Interviewer: The target is FK506-binding protein 2 from Emericella nidulans: ASLGVETTHGVECNRKTTKGDTVKMHYRGTLAEDGSQFDASYDRGTPFKFKLGAGRVIKGWDEGLLDMCVGEKRTLTIPPEYGYGDRGIGPIPGGATLIFQTELLEIEGVPKDEL

The starting nanobody, numbered sequentially along its chain, is: DVQLVESGGGLVQPGGSLRLSCAASGFTFSDYWMGWFRQAPGKEREFIGTINPGGDKTWYAVSEKGRFTISRDNSKNTLYLQMNSLRPEDTAVYYCARIRDWVSGWKDAYWGQGTLVTVSS

In silico complex, binder last:
């Protein structure tokens, strides 16, 4: 199956995410099968920071969060081959399709006047 | 500073039981998923199970179902592993882990120093 990327809140901007950016995100992750939540940055009260396109996160994130404006929201539908495959991890069973609601909060090192 | 300190390991006979503890400090314990892992000599670190921040849901590796129970006491910042019906193949160093997220896998987990469990007659 292919990676699903849906813009749920669009933003016009001059600077979009690219591979190598360090970004700060809020997100909520649920299992497509039953809608149960397995993770949310909101529950920790701290944005999730990572280097985009560097293999630090699942493939669906590294590919699905490119070309994104600060303030933009996306829903990612991540089939297992873009996620945790047949083996799963922790609360995510093998073969799971994951739904992530995401919001880009910041591209680190990029001042507001360049966005 | 984040610290995870496992205790309760030792020598136990086959069929015996052992309870491991993991004392956590330096972070808000109740905000995090916690997990237990083990590493036998010459083998890769193996997932045992995980428990959600609230302590009301647990997930276990298929191979450990029914013998091991994970619990936590958020008022004491402590994670527990109850191990029953121990077998020689359970001999390993047991690690407590703080799991930050399920987006990066275990790449950003913080690991304790481990406690040795030896199951032998």
């Amino acid at each position: 199956a292919s990676l699903g990327v849906e813009t749920t809140h669009g933003v016009e901007c001059n600077r979009k995410t690219t591979k190598g950016d360090t970004v700060k995100m809020h997100y909520r992750g649920t299992l497509a099968e039953d809608g149960s939540q397995f993770d949310a940055s909101y529950d920790r009260g701290t944005p999730f920071k990572f280097k985009l396109g560097a293999g630090r996160v699942i493939k669906g994130w590294d590919e699905g969060l490119l070309d994104m404006c600060v303030g933009e929201k996306r829903t990612l539908t991540i089939p297992p081959e873009y996620g945790y495959g047949d083996r799963g991890i922790g609360p995510i069973p093998g073969g799971a399709t994951l739904i992530f609601q995401t919001e880009l909060l910041e591209i680190e090192g990029v001042p507001k006047d360049e966005l | 500073d984040v610290q995870l300190v496992e205790s309760g390991g030792g020598l136990v006979q086959p069929g015996g039981s052992l309870r491991l503890s993991c004392a956590a400090s330096g972070f808000t314990f109740s905000d995090y998923w916690m997990g237990w892992f083990r590493q036998a000599p010459g083998k890769e670190r193996e997932f045992i199970g995980t428990i959600n921040p609230g302590g009301d849901k647990t997930w276990y590796a298929v191979s450990e179902k029914g013998r091991f129970t994970i619990s936590r006491d958020n008022s004491k910042n402590t994670l527990y592993l109850q191990m029953n019906s121990l077998r020689p193949e359970d001999t390993a160093v047991y690690y407590c882990a703080r799991i930050r997220d399920w987006v990066s896998g275990w790449k950003d987990a913080y690991w304790g120093q481990g406690t040795l469990v030896t199951v032998s007659s």

Designer: All structures and outcomes here are computed predictions, not measurements, and real binding may differ.

Interviewer: Is the mutant taking binder glycine 105 to lysine, in CDR3, predicted to be the better binder?

Designer: No, it is predicted to be worse. Lys105 keeps glycine's backbone hydrogen bond to target Tyr84 and adds packing against that residue and Ile58. Binder Lys107 gains a hydrogen bond to target Gly55 but also sits near the positive target Arg56. Charge crowding or limited room may outweigh the gains. The starting design remains the template, the best so far.

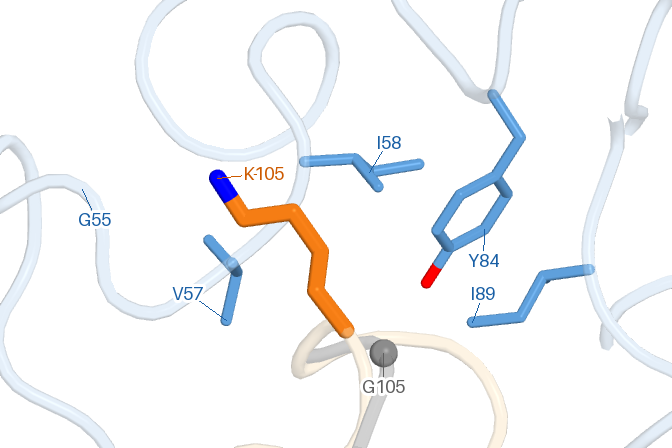
Binder glycine 105 to lysine, with the old side chain gray, the new one orange, and target residues including Ile58 and Tyr84 blue. The close-ups each come from a single predicted structure, whose polar contacts are dashed; the discussion ignores those that don't recur across predictions.

Interviewer: Does binder lysine 107 to arginine, also in CDR3, favor or disfavor binding?

Designer: Neither, by prediction. Both side chains lie against target Arg56. Arginine adds a hydrogen bond to the backbone of target Gly55 without evident benefit, so the template keeps lysine.

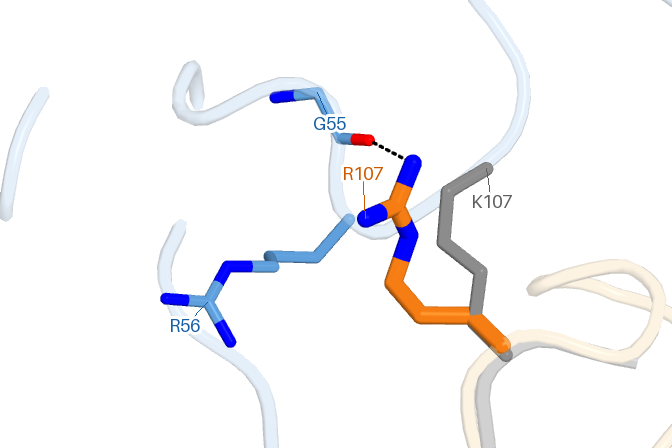
Binder lysine 107 to arginine, beside target Gly55 and Arg56.

Interviewer: Would you expect aspartate 101 to histidine, in the binder's CDR3, to destabilize the complex?

Designer: No, the complex is predicted to be stabilized. Asp101 rests on target Phe48, close to the similarly negative Asp39. Histidine keeps the Phe48 contact and hydrogen-bonds to target Tyr27 and Arg44. Binder Tyr32 now meets Arg44 too, while binder Val103 trades packing on target Tyr27 for Ile58. Relief of repulsion may help in this particular template, though that is an inference. His101 is carried forward.

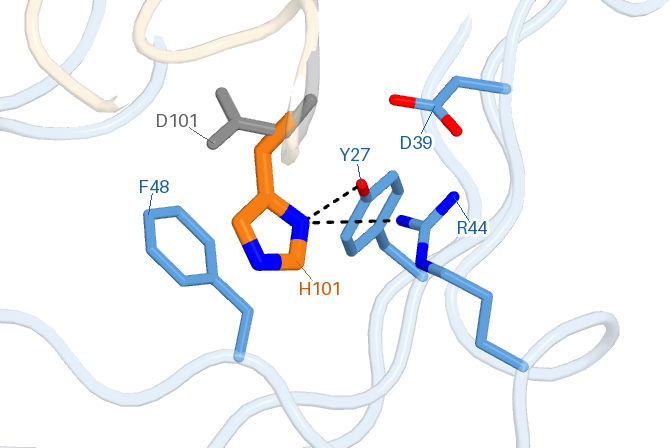
Binder aspartate 101 to histidine, among target Tyr27, Asp39, Arg44 and Phe48.

Interviewer: On this new template, might binder lysine 107 to arginine bind more poorly?

Designer: No, similar binding is expected. Lysine here already bonds to the target's Gly55 backbone and touches Arg56, and arginine simply does the same. Lysine stays.

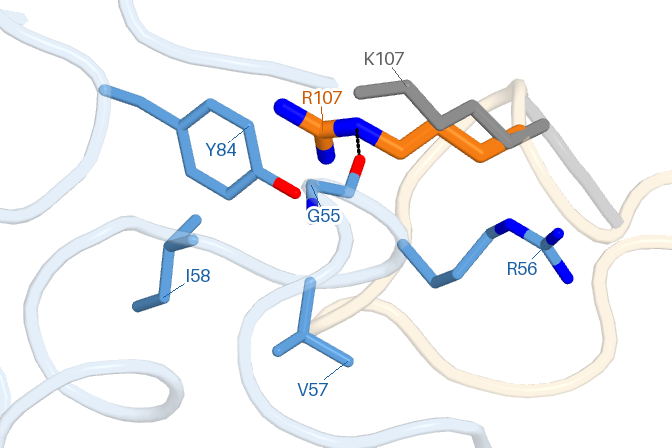
Binder lysine 107 to arginine, with target Gly55, Arg56 and Val57.

Interviewer: True or false: binder histidine 101 to asparagine changes binding very little.

Designer: True, as modelled. Asparagine holds on to target Phe48 but gives up the hydrogen bonds to Tyr27 and Arg44. Binder Arg100 exchanges its bond to target Arg44 for one to the Lys49 backbone and gains contact with Phe48. Histidine's bonds therefore seem replaceable, although the template retains it.

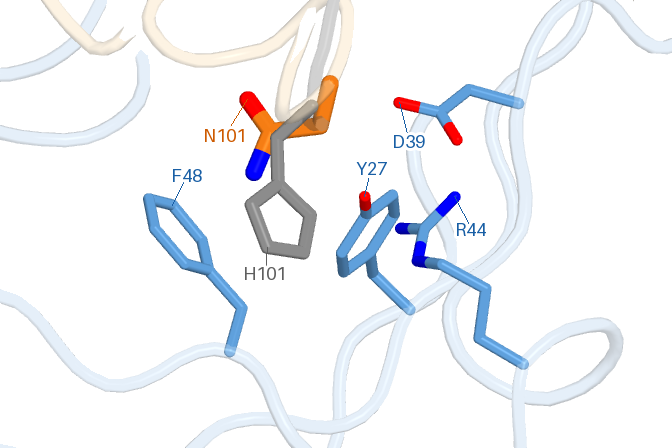
Binder histidine 101 to asparagine, near target Tyr27, Arg44 and Phe48.

Interviewer: How does serine 104 to isoleucine, in the binder's CDR3, look for binding?

Designer: Very poor; predicted binding deteriorates sharply. The small serine sits against target Phe48. The mutant cannot be placed reliably, so its contacts are unknown, but a bulky, branched side chain may not fit. Serine stays.

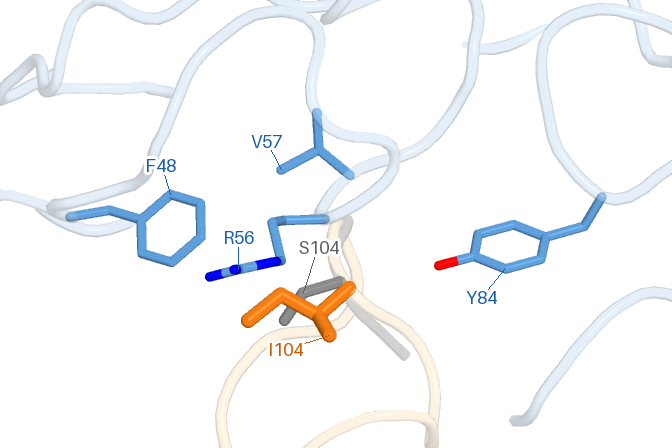
Binder serine 104 to isoleucine, with target Phe48, Arg56, Val57 and Tyr84.

Interviewer: Is a mutant combining binder tryptophan 59 to histidine, valine 103 to serine and serine 104 to threonine predicted to be better?

Designer: No, it is predicted to be far worse, with no dependable bound arrangement. In the template, Trp59 in CDR2 covers target Gly90 and Pro91, Ser104 touches target Phe48, and Val103 occupies a hydrophobic pocket of target Phe48, Val57, Ile58, Trp61 and Phe100. A polar serine would plausibly suit that pocket badly, but no single substitution can be blamed. None is kept.

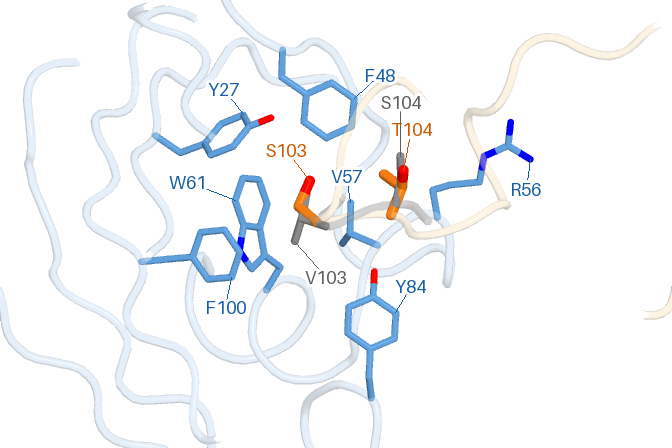
Binder valine 103 to serine and serine 104 to threonine, near target Phe48, Val57, Trp61 and Phe100.

Interviewer: Does binder valine 103 to methionine, alone, favor or disfavor binding?

Designer: It strongly disfavors predicted binding. Besides filling the pocket, valine makes backbone hydrogen bonds to target Ile58 and Tyr84. The mutant's placement is too uncertain to read contacts from. Since methionine is also nonpolar, the pocket probably demands a compact shape as well. Valine stays.

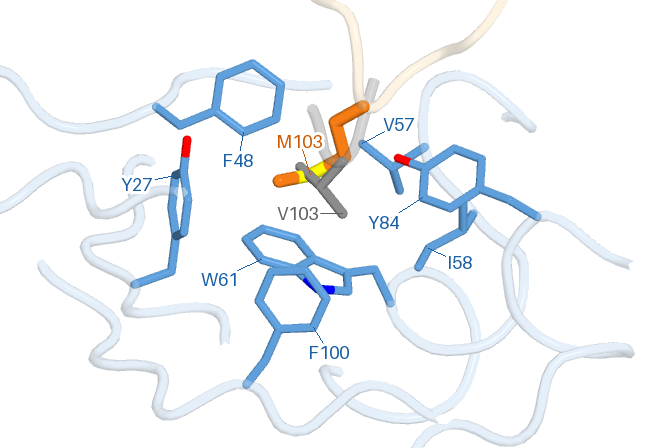
Binder valine 103 to methionine, with target Phe48, Ile58, Trp61, Tyr84 and Phe100.

Interviewer: Would you expect binder lysine 107 to glutamate to destabilize the complex?

Designer: No, computed stability stays about the same. Glutamate still lies along target Arg56 and forms a salt bridge with it, but loses the bond to target Gly55. These changes may offset each other, or the position may care little about charge. The template is unchanged.

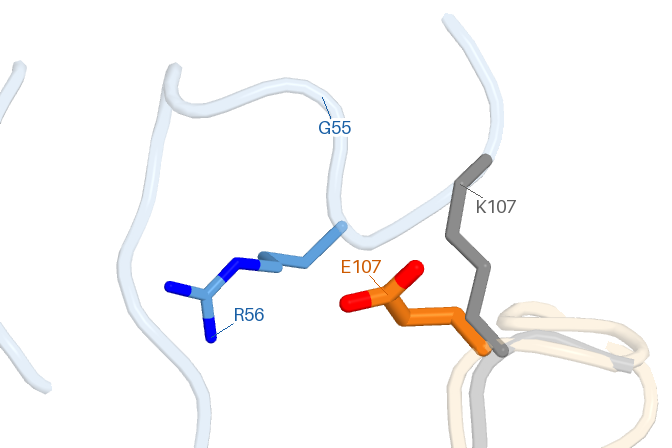
Binder lysine 107 to glutamate, beside target Gly55 and Arg56.

Interviewer: Might binder aspartate 31 to threonine and tryptophan 33 to tyrosine, both in CDR1, together with lysine 107 to arginine, bind more poorly?

Designer: No, better binding is expected. Tyr33 preserves tryptophan's contact with target Pro91, and adds both packing against target Phe38 and a hydrogen bond to its backbone. Position 31 only grazes the target before and after, and Arg107 repeats lysine's contacts. Tyrosine's ring and hydroxyl offer a tempting explanation, but no mutant isolates them. All three substitutions enter the template.

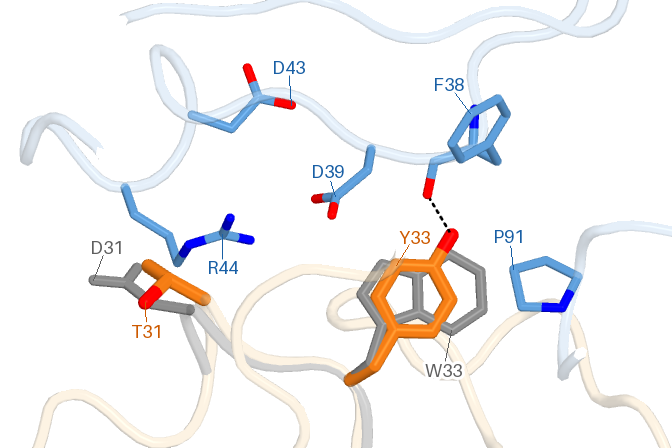
Binder tryptophan 33 to tyrosine and aspartate 31 to threonine, with target Phe38, Asp43, Arg44 and Pro91.

Interviewer: True or false: tryptophan 102 to isoleucine, in the binder's CDR3, changes binding very little.

Designer: False; predicted binding deteriorates greatly. Tryptophan spans target Phe38, Asp39, Ile89, Gly90 and Pro91. Isoleucine keeps the backbone bonds to target Asp39 and Tyr84 and reaches Ile92, but loses Ile89 and Gly90. The broad ring seems to matter, and even a new salt bridge from binder Asp108 to target Arg56 does not make up for it. Tryptophan stays.

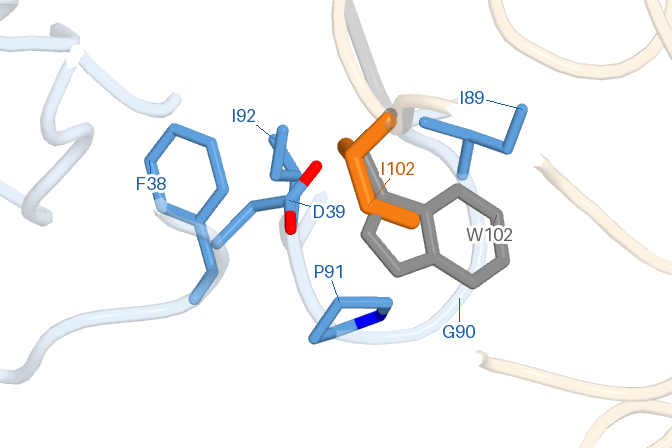
Binder tryptophan 102 to isoleucine, among target Phe38, Asp39 and Ile89 through Ile92.

Interviewer: How do binder threonine 31 to histidine, serine 104 to methionine and glycine 105 to valine look together?

Designer: Poor; modelled binding is far worse. His31 remains marginal. Met104 still touches target Phe48 and takes over the backbone bond to Tyr84, while Val105 engages target Arg56 and Val57. Binder Tyr33 loses its bond to target Phe38 and its contact with Pro91. Larger residues may shift the loop and disturb the wider fit, though their effects cannot be separated. The template stands.

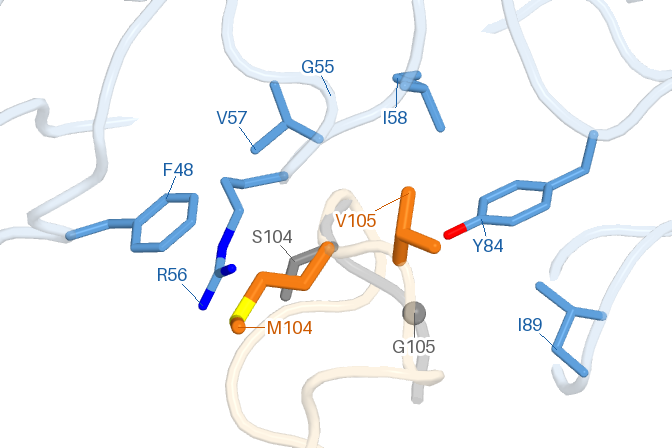
Binder serine 104 to methionine and glycine 105 to valine, near target Phe48, Arg56, Val57 and Tyr84.

Interviewer: Is returning binder histidine 101 to aspartate predicted to give a better binder?

Designer: No, it is predicted to be comparable. Aspartate keeps target Phe48 and loses the bonds to Tyr27 and Arg44. Its earlier close approach to target Asp39 does not reappear, so the preference here may depend on the surrounding sequence. The contacts do not fully explain this. Histidine stays.

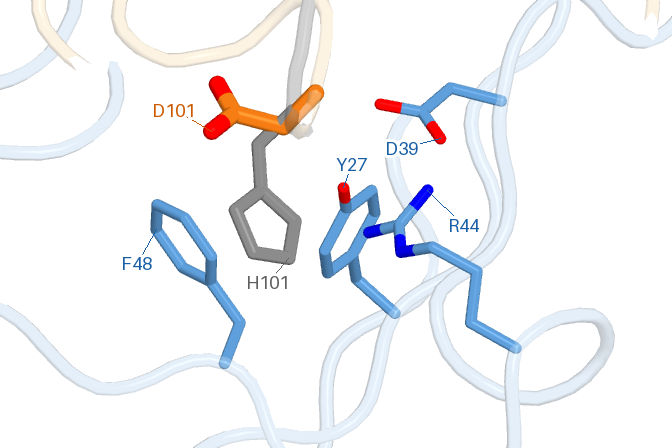
Binder histidine 101 to aspartate, with target Tyr27, Asp39, Arg44 and Phe48.

Interviewer: Does tryptophan 106 to phenylalanine, in the binder's CDR3, favor or disfavor binding?

Designer: It slightly favors predicted binding. Either aromatic ring leans on target Ile89, so the contacts leave the small gain unexplained. Phe106 joins the template.

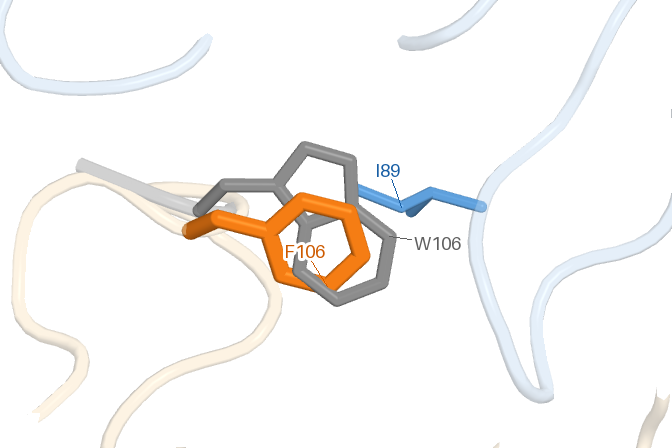
Binder tryptophan 106 to phenylalanine, beside target Ile89.

Interviewer: Which design is best overall?

Designer: The one carrying Thr31, Tyr33, His101, Phe106 and Arg107. It is predicted to bind far better than the start, with a confidently modelled interface: DVQLVESGGGLVQPGGSLRLSCAASGFTFSTYYMGWFRQAPGKEREFIGTINPGGDKTWYAVSEKGRFTISRDNSKNTLYLQMNSLRPEDTAVYYCARIRHWVSGFRDAYWGQGTLVTVSS

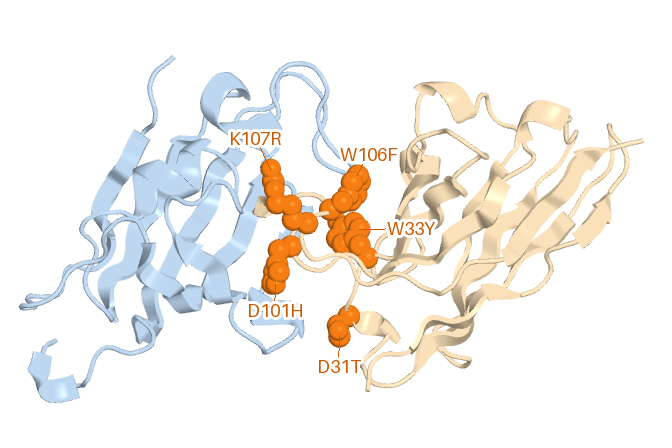
The final complex, with the target pale blue, the binder pale orange and side chains that differ from the start as orange spheres.

Interviewer: What does this target want from a binder?

Designer: The predictions favor an interface carried by CDR3, with a broad tryptophan at 102 across target Phe38 and the Ile89 to Pro91 loop, and a compact valine at 103 in the hydrophobic pocket. They favor small residues next, serine at 104 and glycine at 105, and slightly prefer phenylalanine to tryptophan at 106. Binder Tyr33 and Trp59 add aromatic packing around target Pro91, though neither is tested alone.

Histidine suits binder position 101, with asparagine or aspartate matching it in certain templates, and 107 accepts either charge. The predictions argue against shrinking the side chain at 102, lengthening it at 103, or adding bulk at 104 and 105, even when new contacts appear.